Mutating a nanobody against the methyltransferase TrmO

The target is tRNA (N6-threonylcarbamoyladenosine(37)-N6)-methyltransferase TrmO, or possibly one domain of it, from an unclassified Candidatus Bathyarchaeota organism.

Target sequence: MRGEVCFIGKVTRVEEDLSTIEVLPEYRDGLYRLSEHKHIVVLYWFHLRDDKKHRGTLQVVPRRHGETELRGVFASHSPSRPNPIGLTEVELLSVEGCTLTVRGLDALVDSPIVDIKPVSKGEDR

Starting nanobody, numbered sequentially along the chain: QVQLVESGGGLVQAGGSLRLSCAASGFTSKIIARYWYRQAPGKEREWVAAIYERGDSTRYADSVKGRFTISRDNAKNTVYLQMNSLKPEDTAVYYCNVFTVSRGGKVEKYWGQGTQVTVSA

All structures and binding effects here are computed, and experiments might show something different.

Round 1 tries Y52W + R54F in the binder's CDR2, and it comes out behind the starting design, our reference, in the prediction. Tyrosine gives way to a larger ring, and arginine to an uncharged aromatic. Neither design has a reliably placed complex, so there are no contacts to explain the loss.

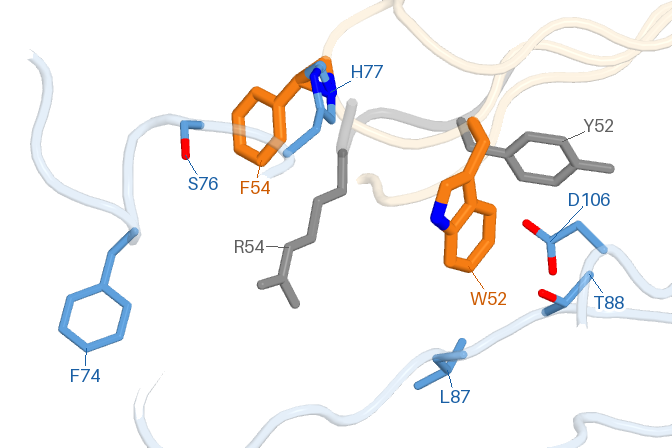
Y52W + R54F near target Phe74, His77 and Leu87, with the old binder laid onto the new pose, old side chains gray, new ones orange and target residues blue. These views use one predicted model apiece and draw its polar contacts as dashes; the description keeps to bonds found in a majority of the models.

In round 2, S57T + F99Q also falls behind in the prediction. It adds a methyl group in CDR2 and trades a CDR3 ring for a polar amide, with the binding position still unresolved.

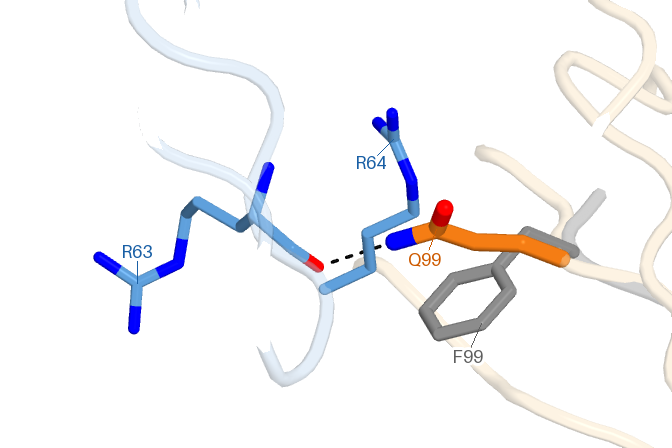
F99Q near target Arg63 and Arg64, with the old binder overlaid on the new pose.

Round 3, A33V + R59F, comes out behind. Both the CDR1 and CDR2 positions become more hydrophobic, yet no convincing modelled interface appears.

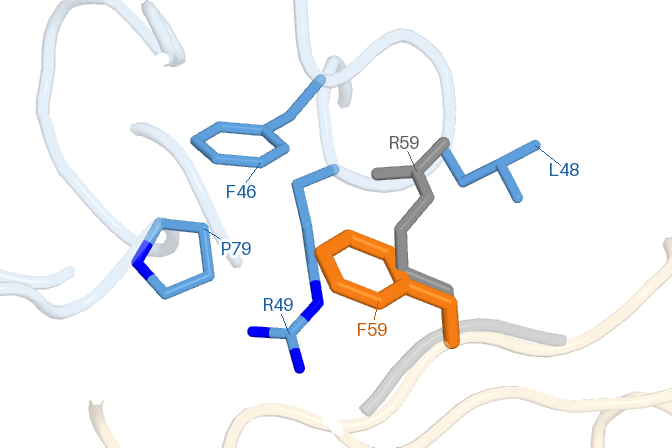
R59F near target Phe46, Leu48 and Arg49, with the old binder overlaid on the new pose.

Round 4 makes I32V alone, and the prediction puts it behind. This CDR1 side chain keeps its branch and loses one carbon, but we cannot tell what it touches in either form.

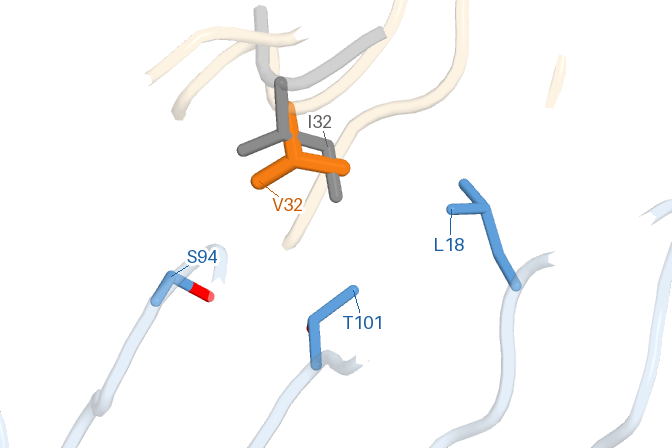
I32V with target Leu18, Ser94 and Thr101.

With K30V, round 5 lands behind the reference. A flexible, positive CDR1 side chain becomes short and nonpolar, and the placement stays uncertain.

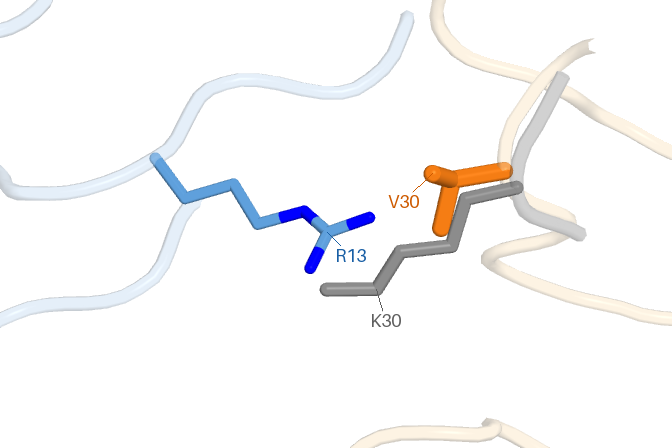
K30V near target Arg13, with the old binder overlaid on the new pose.

Round 6 combines R59V + F99S and comes out behind. CDR2 loses a charge and CDR3 a ring, and the loss cannot be assigned to either.

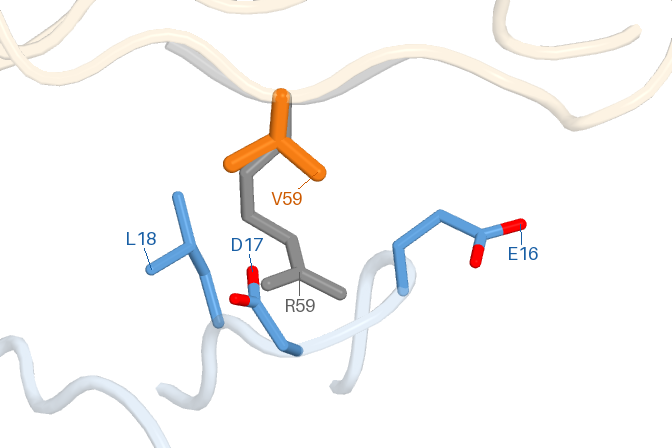
R59V near target Glu16, Asp17 and Leu18, with the old binder overlaid on the new pose.

In round 7, S57R + R103N trails in the prediction. In effect it moves a positive charge from CDR3 to CDR2, which does not settle where the nanobody sits.

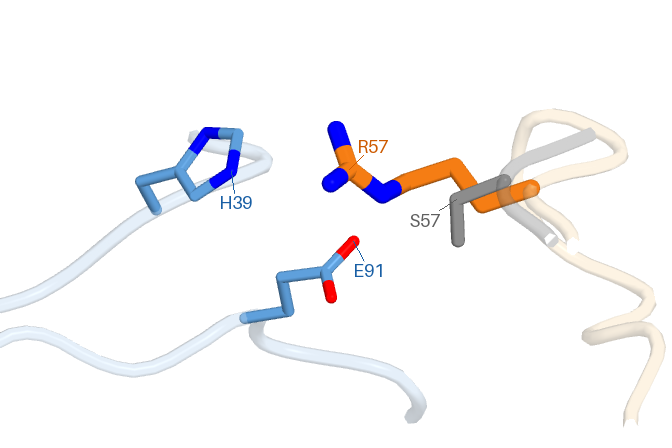
S57R with target His39 and Glu91.

Round 8, S102R + G105H, comes out behind. Both mutations add bulk to CDR3, and losing glycine restricts the backbone, though no trustworthy contacts link either change to the result.

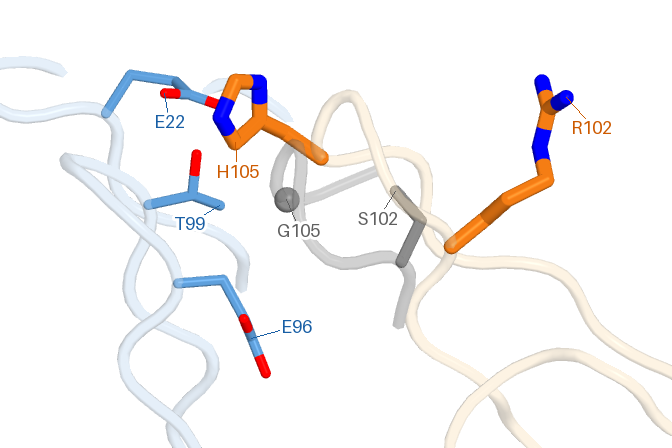
S102R + G105H with target Glu22, Glu96 and Thr99.

For round 9 the mutation is V107F, which the prediction places behind. A large, rigid ring at this CDR3 position leaves the complex unresolved.

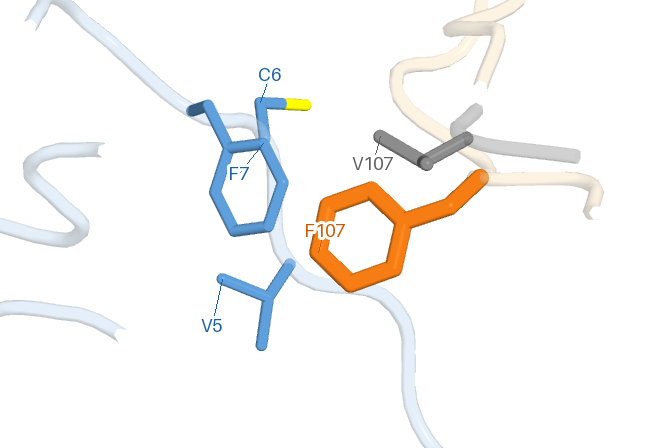
V107F near target Val5, Cys6 and Phe7, with the old binder overlaid on the new pose.

Round 10 tests R54L + R59V and finishes behind. Both CDR2 arginines become aliphatic and lose their side-chain hydrogen-bond donors, again without a dependable pose to interpret.

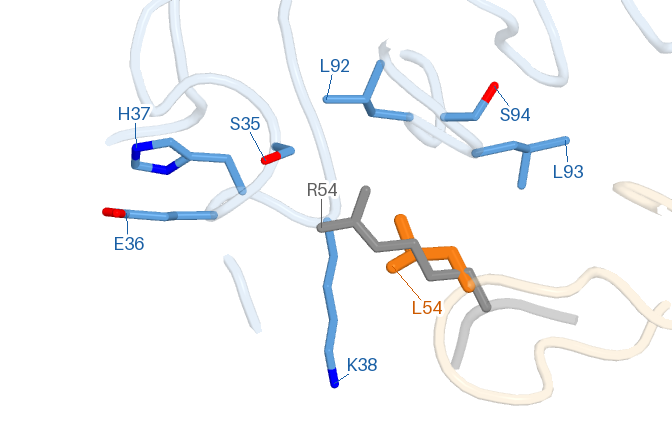
R54L with target Ser35, His37, Lys38 and Leu93.

Y35F + R54N, in round 11, comes out behind. It removes a hydroxyl in CDR1 and puts a short, neutral amide in CDR2. The structures offer no explanation, and the starting design remains the reference.

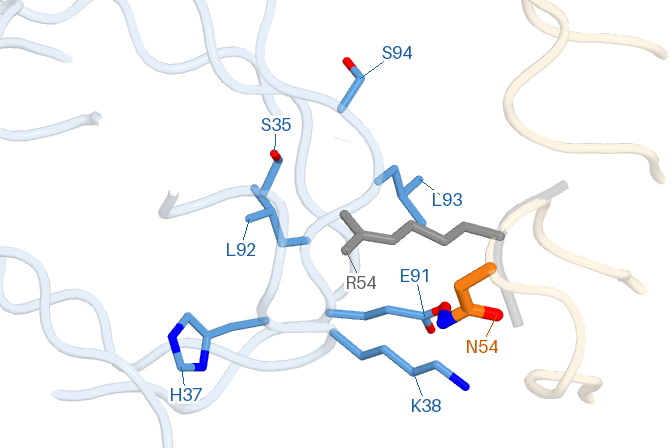
R54N with target Ser35, His37, Lys38 and Leu92.

Round 12 makes V107L, which comes out far ahead in the prediction and becomes the reference. With valine the nanobody had no settled position, but now it docks against the target's strands and neighboring loops. Binder Leu107 makes a backbone hydrogen bond to target Arg13 and lies against target Glu15 and Leu18.

Any of the residues tried here could supply the same backbone groups, so the side chain's shape is the likely difference. Leucine branches farther from the backbone than valine and may reach target Leu18 and the nonpolar stem of Glu15 more easily. Since phenylalanine lost in round 9, size and hydrophobicity alone do not seem to suffice.

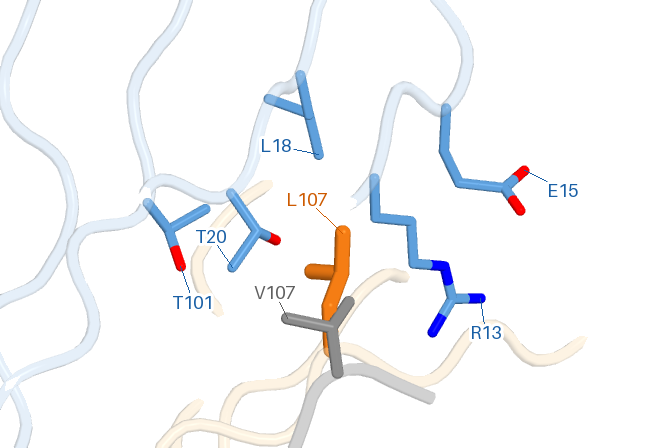
V107L with target Arg13, Glu15, Leu18 and Thr20.

Round 13 adds I32S + R54W and comes out far behind in the prediction. In the reference, binder Ile32 rests on target Leu93 and Thr101. Binder Arg54 hydrogen-bonds to the backbone of target Ser35, His37 and Leu92, tying into a helix, a loop and a strand, and also leans on Lys38 and Leu93. The variant loses its defined pose.

Serine offers little nonpolar surface, and tryptophan cannot reproduce arginine's spread of hydrogen-bond donors. Either could account for the result, and this pairing does not separate them.

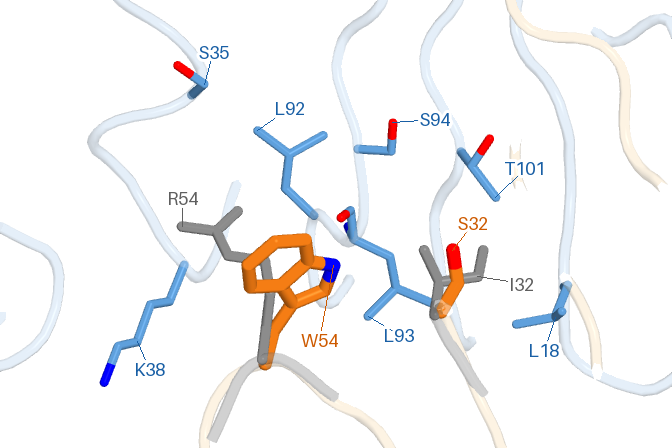
I32S + R54W with target Ser35, Lys38, Leu92, Leu93 and Thr101, the variant laid onto the earlier design's pose.

In round 14, F99L falls far behind. Binder Phe99 in CDR3 lies across target Glu15, Glu16 and Leu18, whereas the leucine variant cannot be placed reliably. Leucine is still hydrophobic, so we infer that the broad, flat ring matters for covering this patch. The earlier glutamine and serine variants agree, though their partner mutations and unresolved reference make them weak evidence.

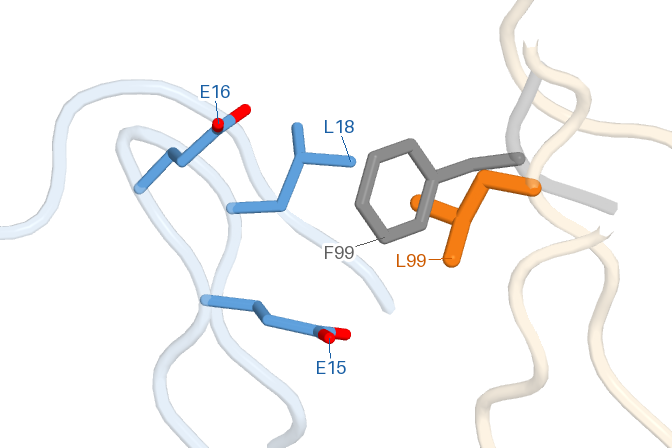
F99L with target Glu15, Glu16 and Leu18.

Round 15 is K109Q, and the prediction leaves it far behind. Binder Lys109 in CDR3 forms a salt bridge with target Glu15, and with glutamine the whole pose becomes uncertain. Glutamine can donate hydrogen bonds but has no charge, which suggests that this acidic edge needs a positive partner.

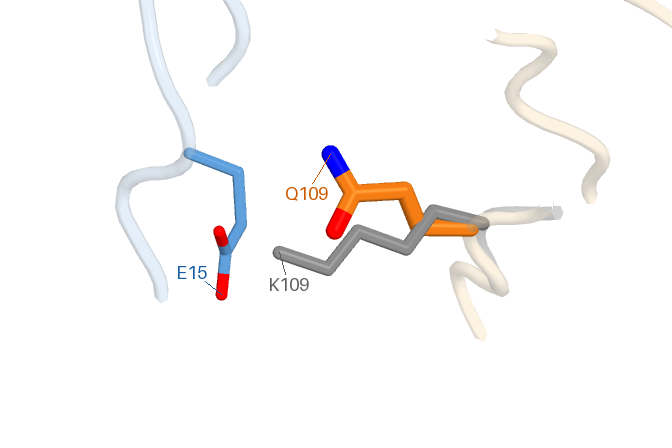
K109Q with target Glu15.

Round 16 pairs I32V + R103S, comes out ahead in the prediction, and becomes the reference. Binder Val32 keeps the contact with target Leu93 but gives up the one isoleucine had with Thr101. Binder position 103, in CDR3, only grazes target Glu96 as either arginine or serine. Elsewhere, binder Leu107 gains a contact with target Thr20.

A small shift in seating may be responsible, but the contacts do not clearly explain the gain. I32V lost by itself in round 4, before there was a defined pose, so that round cannot tell us which mutation helps here.

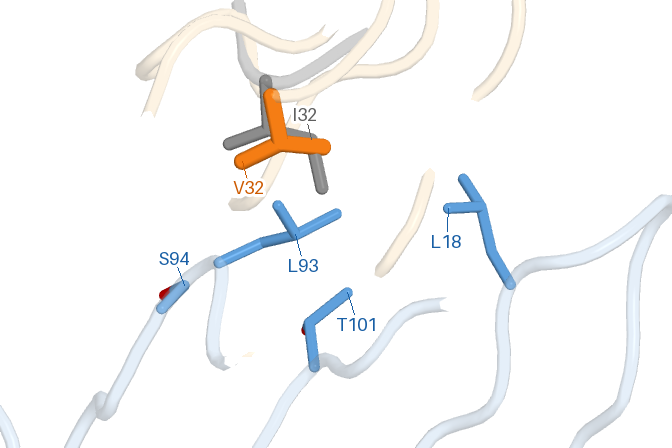
I32V with target Leu18, Leu93, Ser94 and Thr101.

With E53M + F99Y, round 17 comes out ahead in the prediction, and both mutations are kept. Binder position 53 in CDR2 has no lasting target contact before or after. Binder Tyr99 covers target Glu15, Glu16 and Leu18 just as phenylalanine did, consistent with a preference for a ring. Removing a negative charge might help near an acidic surface, as might adding a hydroxyl at the ring's edge, but the contacts establish neither and the credit belongs to the pair.

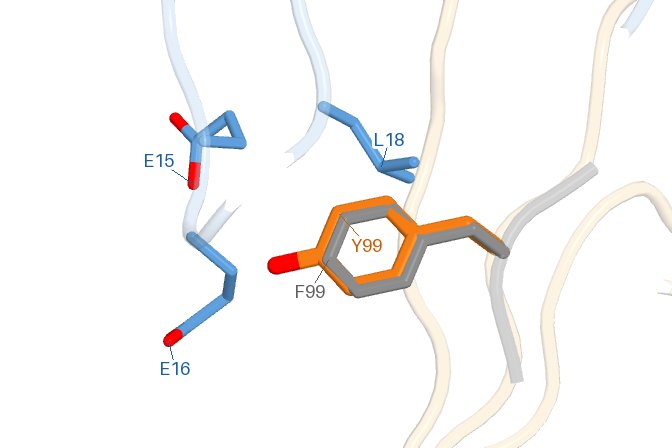
F99Y with target Glu15, Glu16 and Leu18.

The best design overall carries I32V + E53M + F99Y + R103S + V107L. It comes out far ahead of the start in the prediction, with an interface modelled at moderate confidence.

Final nanobody: QVQLVESGGGLVQAGGSLRLSCAASGFTSKIVARYWYRQAPGKEREWVAAIYMRGDSTRYADSVKGRFTISRDNAKNTVYLQMNSLKPEDTAVYYCNVYTVSSGGKLEKYWGQGTQVTVSA

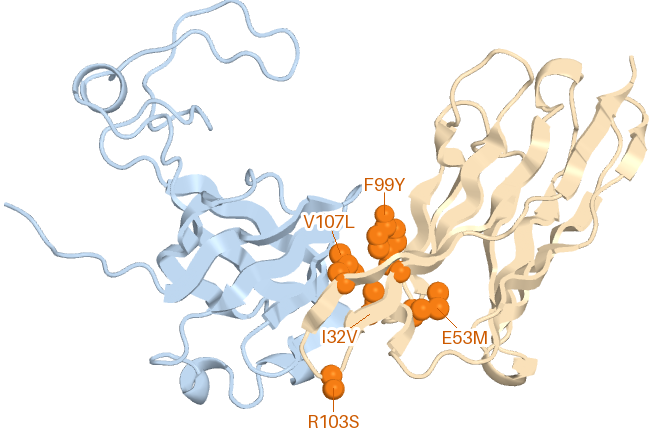
The whole final complex, with the target pale blue, the binder pale orange and side chains that differ from the start as orange spheres.

What the predictions favor is nonpolar packing on target Leu18 and Leu93, bordered by polar partners. The clearest evidence comes from the binder's CDR3, around target Glu15 and Leu18. Position 107 prefers leucine to valine or phenylalanine, position 99 prefers an aromatic ring, and position 109 prefers positively charged lysine to glutamine. Around target Leu93, the favored designs keep a branched aliphatic residue at binder position 32 and an arginine at 54 that reaches the target backbone, although the evidence for each is less direct.

Other modelled contacts were never tested singly. Target Asp17 takes hydrogen bonds from binder Tyr35 and Tyr52 and a salt bridge from binder Arg59, which also sits close to the like charge of target Arg103. Binder framework residue Tyr37 hydrogen-bonds to target Glu16, and binder Ser57 to target Glu91. Binder Ala33 and Val101 add packing on target Leu18 and Thr101, respectively.

The predictions therefore favor keeping hydrogen-bond donors and positive charges facing the target's acidic Glu15 to Asp17 stretch. They argue against removing the ring at binder position 99, neutralizing 109, combining serine at 32 with tryptophan at 54, or adding hydrophobic bulk without regard to shape.